The target is a thioredoxin-dependent peroxiredoxin from unclassified Alphaproteobacteria.

Target sequence: MTRPAVGEKAPLFKLPNQDGVMTDLADSLGQLVVIYFYPKALTSGCTVQACDLRDNWKTLQKQGVAVYGISPDQPKLLKKFQEVENLPFPLLSDSDHKVAELYGTWQEKSMYGRKYMGMARDSFLIGRDGTVISVLQKVKPAEHVGQILEAFSLSGS

Starting minibinder: SEEEREELMEEDIAALRKIIREAGKTPEIREKLEEIREVIEEGYDNPEAYRAAGAGLLELLREELGDEAERFIESNPLIRRLARRIRRALRQ

Predicted starting complex, target first:
């Protein structure tokens, strides 16, 4: 699967959110959009990443940035994650990893020479017209919000 | 069952937290252990990830502790049981 490149249109998709309600990326056109993929809800690194977005939510909202988190978890676990960490943005369930495949984020990963398939921690930053402005690969959770603001040329004021 | 898997995962997480506290002597080692923990946490639904991260844990402990790695593993029942589960998974 080939990642959408900077300058290409972001592939459209529909996925259920944490409440089982379908979310359509097309409905977010007109906004700046962050789609971030992460491997598993309620894990330590995924929690840091989500909470950092939450802690900067007021800034992101004021600058017209919509955020969607995508993982292979079922809606029930995503709902738990949202409630436990008080996350103010939708979490989307890609349980068959088809959207991750469409974005090239369902990848062969390696740990100490052993291979496994998993969802990469990648983010796609999408302009108001649906065009990919930036692709952040192998995001370190604590650096994520700064990279978003920089890529959209926004201040963290 | 799902309940049994959840209970084992909670035990694995507790063991990993203890390992991070006791063996995470530098920021570099701590970062590697945290990455391993995250992948083991993912491994609740991903047996290949569990095996990869488990093997990585045992290898990292051996790299950092040398001949004392086995004594460290045996020092705490949670760590001992985690290592046993990992070794069982790797034989599959």
């Amino acid at each position: 699967m080939t990642r959408p490149a900077v300058g290409e249109k972001a592939p459209l998709f529909k996925l259920p959110n944490q409440d089982g309600v379908m979310t359509d990326l097309a409905d977010s056109l007109g906004q700046l959009v962050v789609i971030y993929f992460y491997p598993k809800a309620l894990t330590s690194g995924c929690t840091v990443q989500a909470c950092d977005l939450r802690d900067n939510w007021k800034t992101l909202q004021k600058q017209g940035v919509a955020v969607y988190g995508i993982s292979p978890d079922q809606p029930k676990l995503l709902k738990k994650f949202q409630e436990v960490e008080n996350l103010p943005f939708p979490l989307l369930s890609d349980s068959d990893h088809k959207v991750a495949e469409l974005y090239g984020t369902w990848q062969e990963k390696s740990m100490y020479g052993r291979k496994y398939m998993g969802m990469a921690r990648d983010s796609f930053l999408i302009g108001r017209d649906g065009t990919v402005i930036s692709v952040l690969q192998k995001v370190k959770p604590a650096e994520h919000v700064g990279q978003i603001l920089e890529a959209f040329s926004l201040s963290g004021s | 069952s799902e309940e049994e898997r959840e209970e084992l995962m909670e035990e694995d997480i507790a063991a990993l937290r203890k390992i991070i506290r006791e063996a995470g002597k530098t920021p570099e080692i701590r970062e590697k252990l945290e990455e391993i923990r995250e992948v083991i946490e993912e491994g609740y639904d991903n047996p290949e990830a569990y095996r990869a991260a488990g093997a990585g844990l045992l290898e990292l402990l051996r790299e950092e502790l040398g001949d004392e790695a086995e004594r460290f593993i045996e020092s705490n029942p949670l760590i001992r049981r985690l290592a046993r589960r990992i070794r069982r998974a790797l034989r599959q």

Every structure here is a prediction and every binding outcome is inferred from one, with nothing measured in the lab.

Round 1 tries L8E/V39Q, and computed binding drops sharply. Binder V39, on helix 2, rests against target M111 and Y116. Glutamine keeps those contacts and adds a hydrogen bond to Y116, while binder E42 picks up a salt bridge to target K109. A compact valine may simply suit this hydrophobic patch better than a longer side chain. Position 8 has no lasting target contact either way, but a charge there could unsettle the binder's fold.

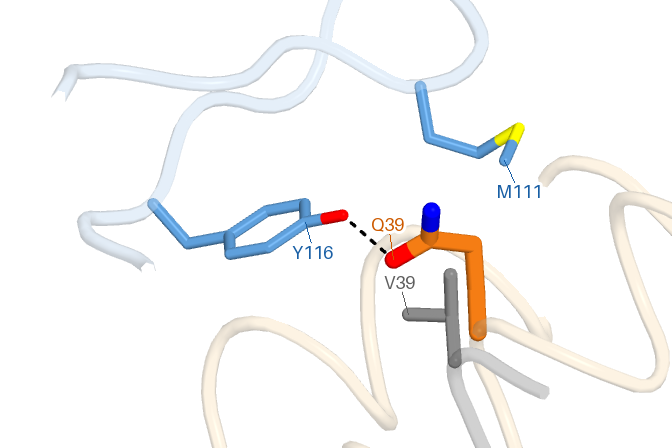
V39Q beside target M111 and Y116, with the old side chain gray, the new one orange and target residues blue. These views use one predicted model apiece and draw its polar contacts as dashes; the text follows the consensus of the predictions, so the two can differ.

Round 2, I29M/E38Q/E59Q, gives a better predicted binder. Position 29 stays off the interface. Binder E38 grazes target S44, G45 and R121, whereas Q38 grazes only R121, and Q59 gives up the glutamate's contact with target Y112. Meanwhile binder E42 gains packing on target T43 and a salt bridge to R121. Removing a nearby negative charge may help E42 pair with that arginine, though no swap is tested alone. This becomes the parent.

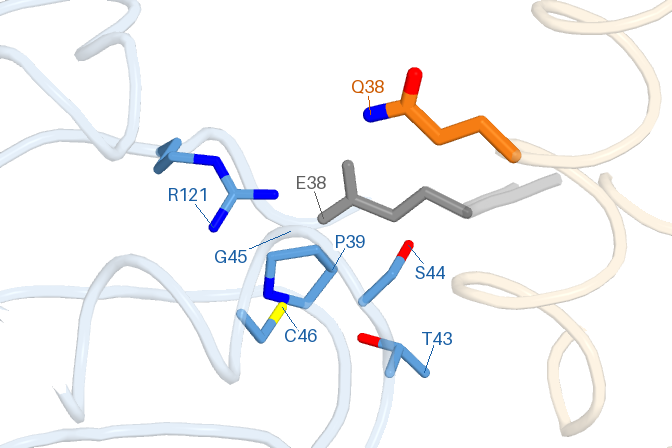
E38Q with target T43, S44, G45 and R121.

With E6W/R37S/A52W in round 3, computed binding falls a long way. Binder A52, on helix 3, sits against target R114 and Y116. Tryptophan reaches M111 and Y112 as well, but the pose shifts, and binder N46 loses its hydrogen bond to the target M117 backbone. W6 trades a salt bridge with target K80 for packing on L77, and S37 loses a faint contact with target S44. Helix 1 makes new contacts, but the large ring at 52 probably displaces a better fit. The parent stays.

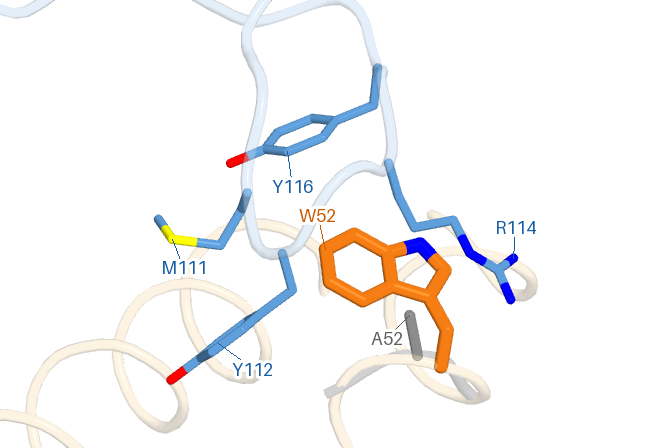
A52W among target M111, Y112, R114 and Y116, with the old binder laid onto the new pose.

Round 4 brings D45N/A52P/A55L/L60Y, a far poorer predicted binder. No reliable pose emerges, so only the old contacts can guide us. Binder D45 forms a salt bridge with target K40, which asparagine cannot do. A52 and A55 both lie against target R114, where proline could distort the binder's helix and leucine could crowd the surface. L60 only brushes target Y112. The blame can't be divided.

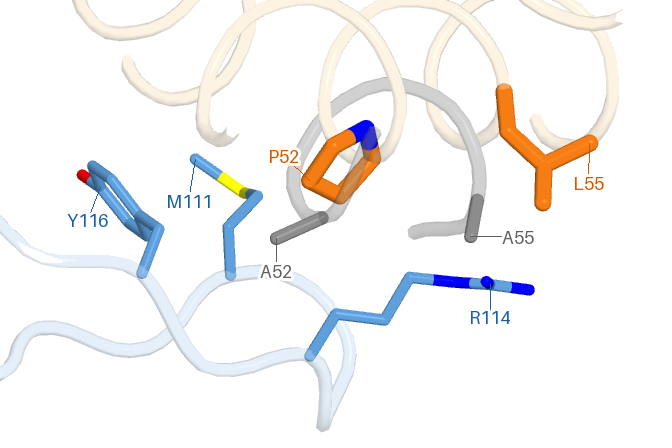
A52P and A55L near target M111, R114 and Y116.

In round 5, E6Y/N46E/A53F sends computed binding steeply down. Binder loop residue N46 hydrogen bonds to the target M117 backbone, while glutamate only skims W106 and M117. Unlike an amide, a carboxylate cannot donate a hydrogen bond, which may matter here. Y6 loses the salt bridge to target K80, F53 touches target M111 as lightly as alanine does, and binder E42 comes off target T43.

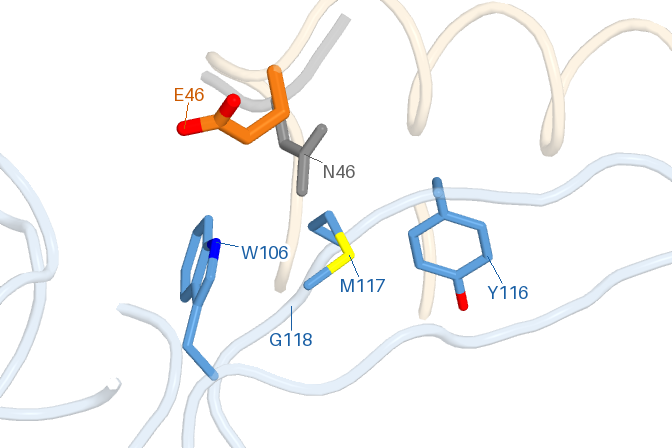
N46E next to target W106, Y116 and M117.

E2D/E42K/A52V/L60A, in round 6, is a much poorer predicted binder. The model finds no convincing pose. In the parent, binder E42 lies on target P39 and T43 and pairs with R121, so lysine replaces an attraction with a likely repulsion. Valine also adds bulk at the close-fitting position 52. Binder E2 and L60 have only marginal contacts to lose, with target K76 and Y112 respectively.

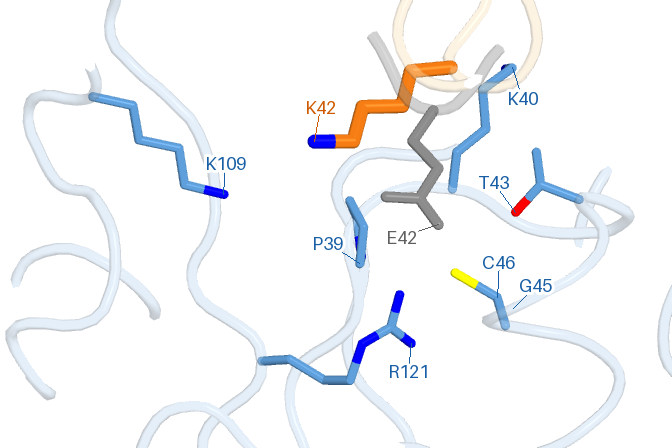
E42K near target P39, T43 and R121, with the variant laid onto the earlier design's pose.

Round 7 tests E6L/K32R/A55G/E68R, and computed binding goes up. Binder R32 hydrogen bonds to target Y112, which lysine barely reaches. L6 gives up the salt bridge to target K80, so that pair appears dispensable. G55 eases away from target R114, position 68 stays off the target, and binder E35 loses contact with target M111. The new hydrogen bond is a plausible source of the gain, but it isn't isolated. All four swaps pass into the parent.

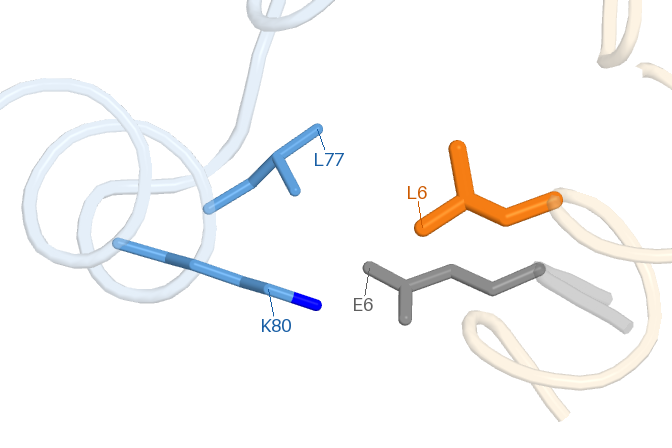
E6L beside target L77 and K80.

Computed binding plunges in round 8 with E42Y/D45Y/A53N/L90I. The tyrosines remove the binder's salt bridges to target R121 and K40 together, and no trustworthy pose remains. Binder A53 and L90 only graze target M111 and R114 respectively, so the lost acids are the likelier cause.

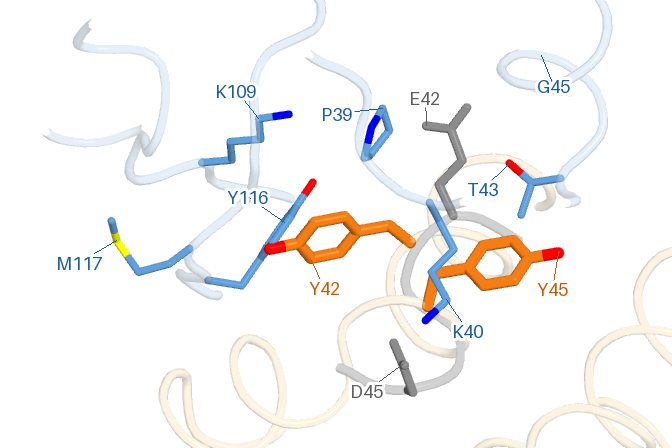
E42Y and D45Y near target P39, K40 and T43, with the variant laid onto the earlier design's pose.

Round 9 pairs E2K with D45S and yields a far poorer predicted binder. Serine still touches target K40 but cannot form a salt bridge, and binder E42 loses its own bridge to target R121. At the start of helix 1, K2 contacts target Q74 instead of L77. As in rounds 4 and 8, the drop fits a need for negative charge at binder position 45.

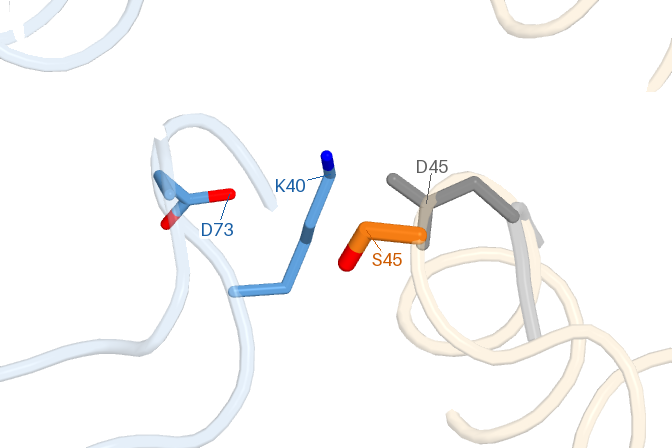
D45S with target K40 and D73.

For V39E/Y44I in round 10, computed binding is down by a lot. Binder E39 keeps its contacts with target M111 and Y116, hydrogen bonds to Y116 and forms a salt bridge with K109. I44 leans on target K40 as the tyrosine does, and binder R37 gains a hydrogen bond to target S44. These extra contacts don't explain a loss. As in round 1, a longer side chain may fit the valine's site poorly, here with the added cost of shielding a charge from water.

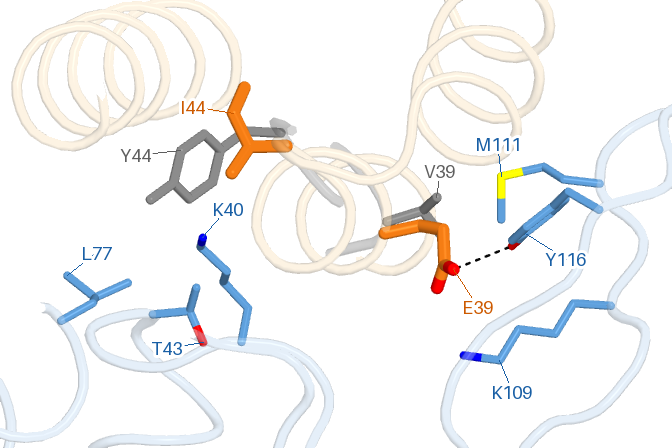
V39E and Y44I with target K40, K109, M111 and Y116.

Round 11, K18I/Y44H, leaves computed binding about level. Binder position 18 is away from the target, and histidine at loop position 44 takes over the tyrosine's contact with target K40. Either ring seems acceptable there. Neither swap is kept.

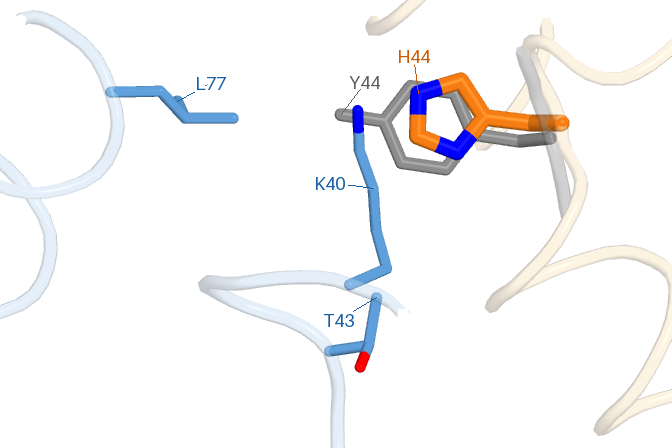
Y44H near target K40, T43 and L77.

E2D/I36V/V39M makes round 12 a much poorer predicted binder. D2 loses the packing on target L77 and just reaches K76. Shortening binder I36 moves its contact from target Y112 to M111, while M39 still sits on M111 and Y116. Methionine is hydrophobic, so if position 39 is responsible, shape seems to matter as well as polarity.

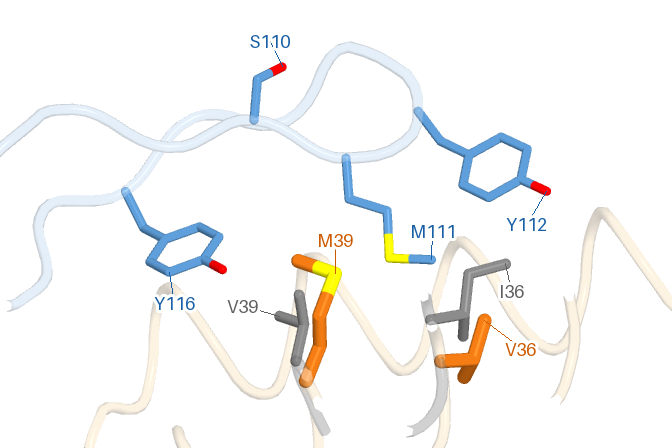
V39M and I36V against target M111, Y112 and Y116.

In round 13, I36Q/E48D lowers computed binding. Binder Q36, like valine before it, contacts target M111 instead of Y112. D48, on helix 3, still meets target Y116 with a shorter side chain. Isoleucine and glutamate may cover these aromatic rings better, but the two effects can't be separated, and the parent is unchanged.

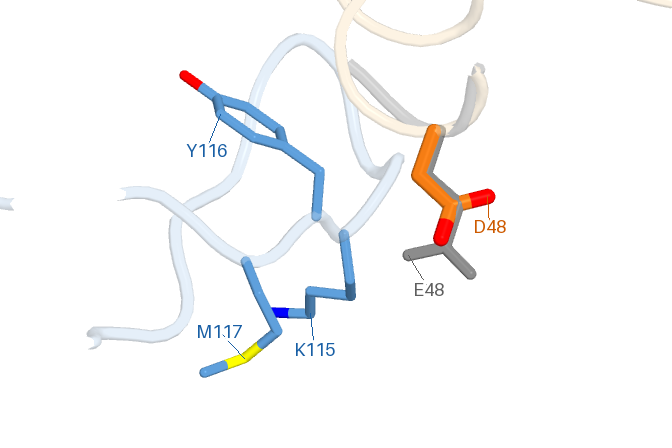
E48D beside target K115, Y116 and M117.

Round 14 combines R37A/E48M/A52Y, and computed binding falls heavily. Binder Y52 keeps target R114 but loses Y116, and M48 now hardly reaches Y116 either. A37 drops a light contact with target S44. Elsewhere, binder L6 settles on target K80 and binder Y44 leaves target K40. A bulky residue at 52 plausibly pushes helix 3 off the target's tyrosine.

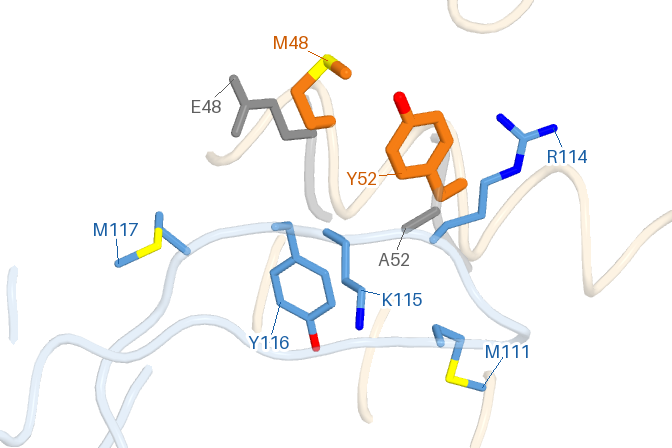
A52Y and E48M near target R114 and Y116.

Y44H/R62E, in round 15, is a better predicted binder. This time H44 has no persistent target contact, and position 62 has none before or after. Binder E35 returns to target M111, while binder R5 comes close to the like-charged target K40. The contacts offer little explanation. Y44H made no difference alongside K18I, which hints at an indirect benefit from R62E without proving it. Both swaps carry forward.

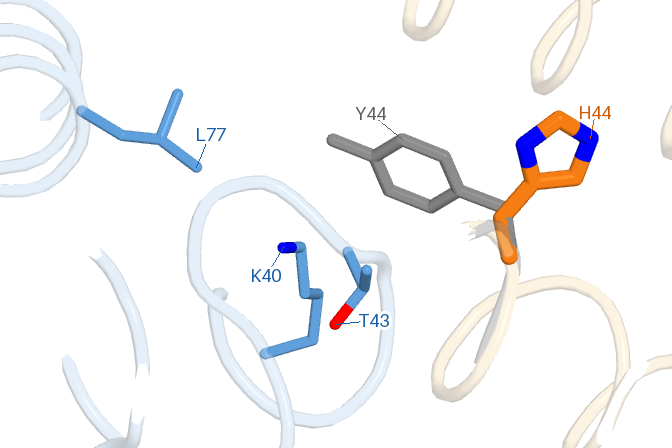
Y44H with target K40, T43 and L77.

Round 16 tries R37E/E48N/R51M, and computed binding drops markedly. E37 loses the arginine's slight contact with target S44, N48 still lies on target Y116, and M51 skims target R114 as the arginine does. Binder I36 and Q59 gain contacts with target M111 and Y112 respectively, and binder R5 moves away from target K40. None of this clearly accounts for the loss, although once again it accompanies replacing R37 and E48.

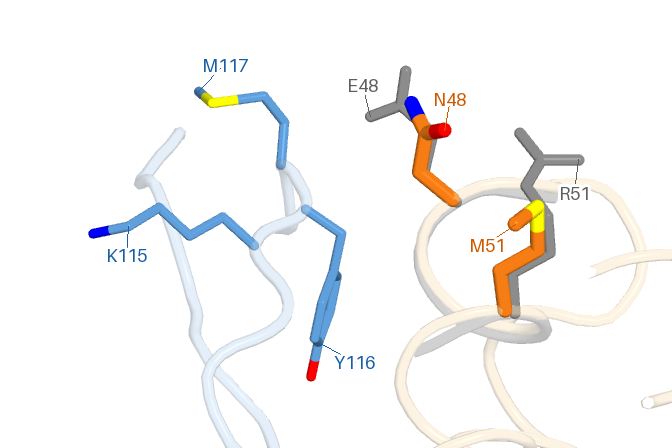
E48N and R51M near target K115, Y116 and M117.

The best design overall comes from round 15 and carries E6L/I29M/K32R/E38Q/Y44H/A55G/E59Q/R62E/E68R. It is a far better predicted binder than the starting design, and its interface is modelled with confidence.

Final sequence: SEEERLELMEEDIAALRKIIREAGKTPEMRERLEEIRQVIEEGHDNPEAYRAAGGGLLQLLEEELGDRAERFIESNPLIRRLARRIRRALRQ

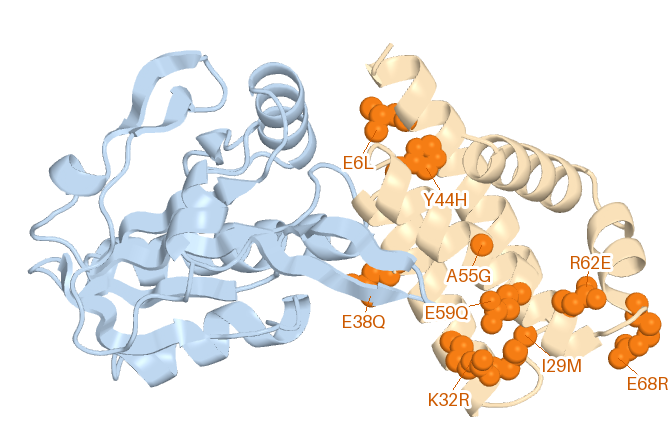
The final complex, with the target pale blue, the binder pale orange and side chains that differ from the start as orange spheres.

Since every round combines swaps, the preferences at single positions remain inferences. On the target's M111, Y112, R114 and Y116 patch, the predictions favor compact hydrophobic side chains: binder I36 against Y112, V39 against M111 and Y116, A49 against Y116, and A52 against R114 and Y116. They also favor keeping the full-length glutamate at binder position 48, beside Y116, and the N46 amide at the target M117 backbone.

On the polar part of the site, the predictions favor acids at binder positions 42 and 45, pairing with target R121 and K40. Binder E41, never varied, packs on target T43 and hydrogen bonds to S44. Binder positions 6, 38, 44, 55 and 59 leave some room for change. What the predictions disfavor is anything larger than alanine at 52, longer side chains at 39 even when they add polar contacts, and losing either of those two acids.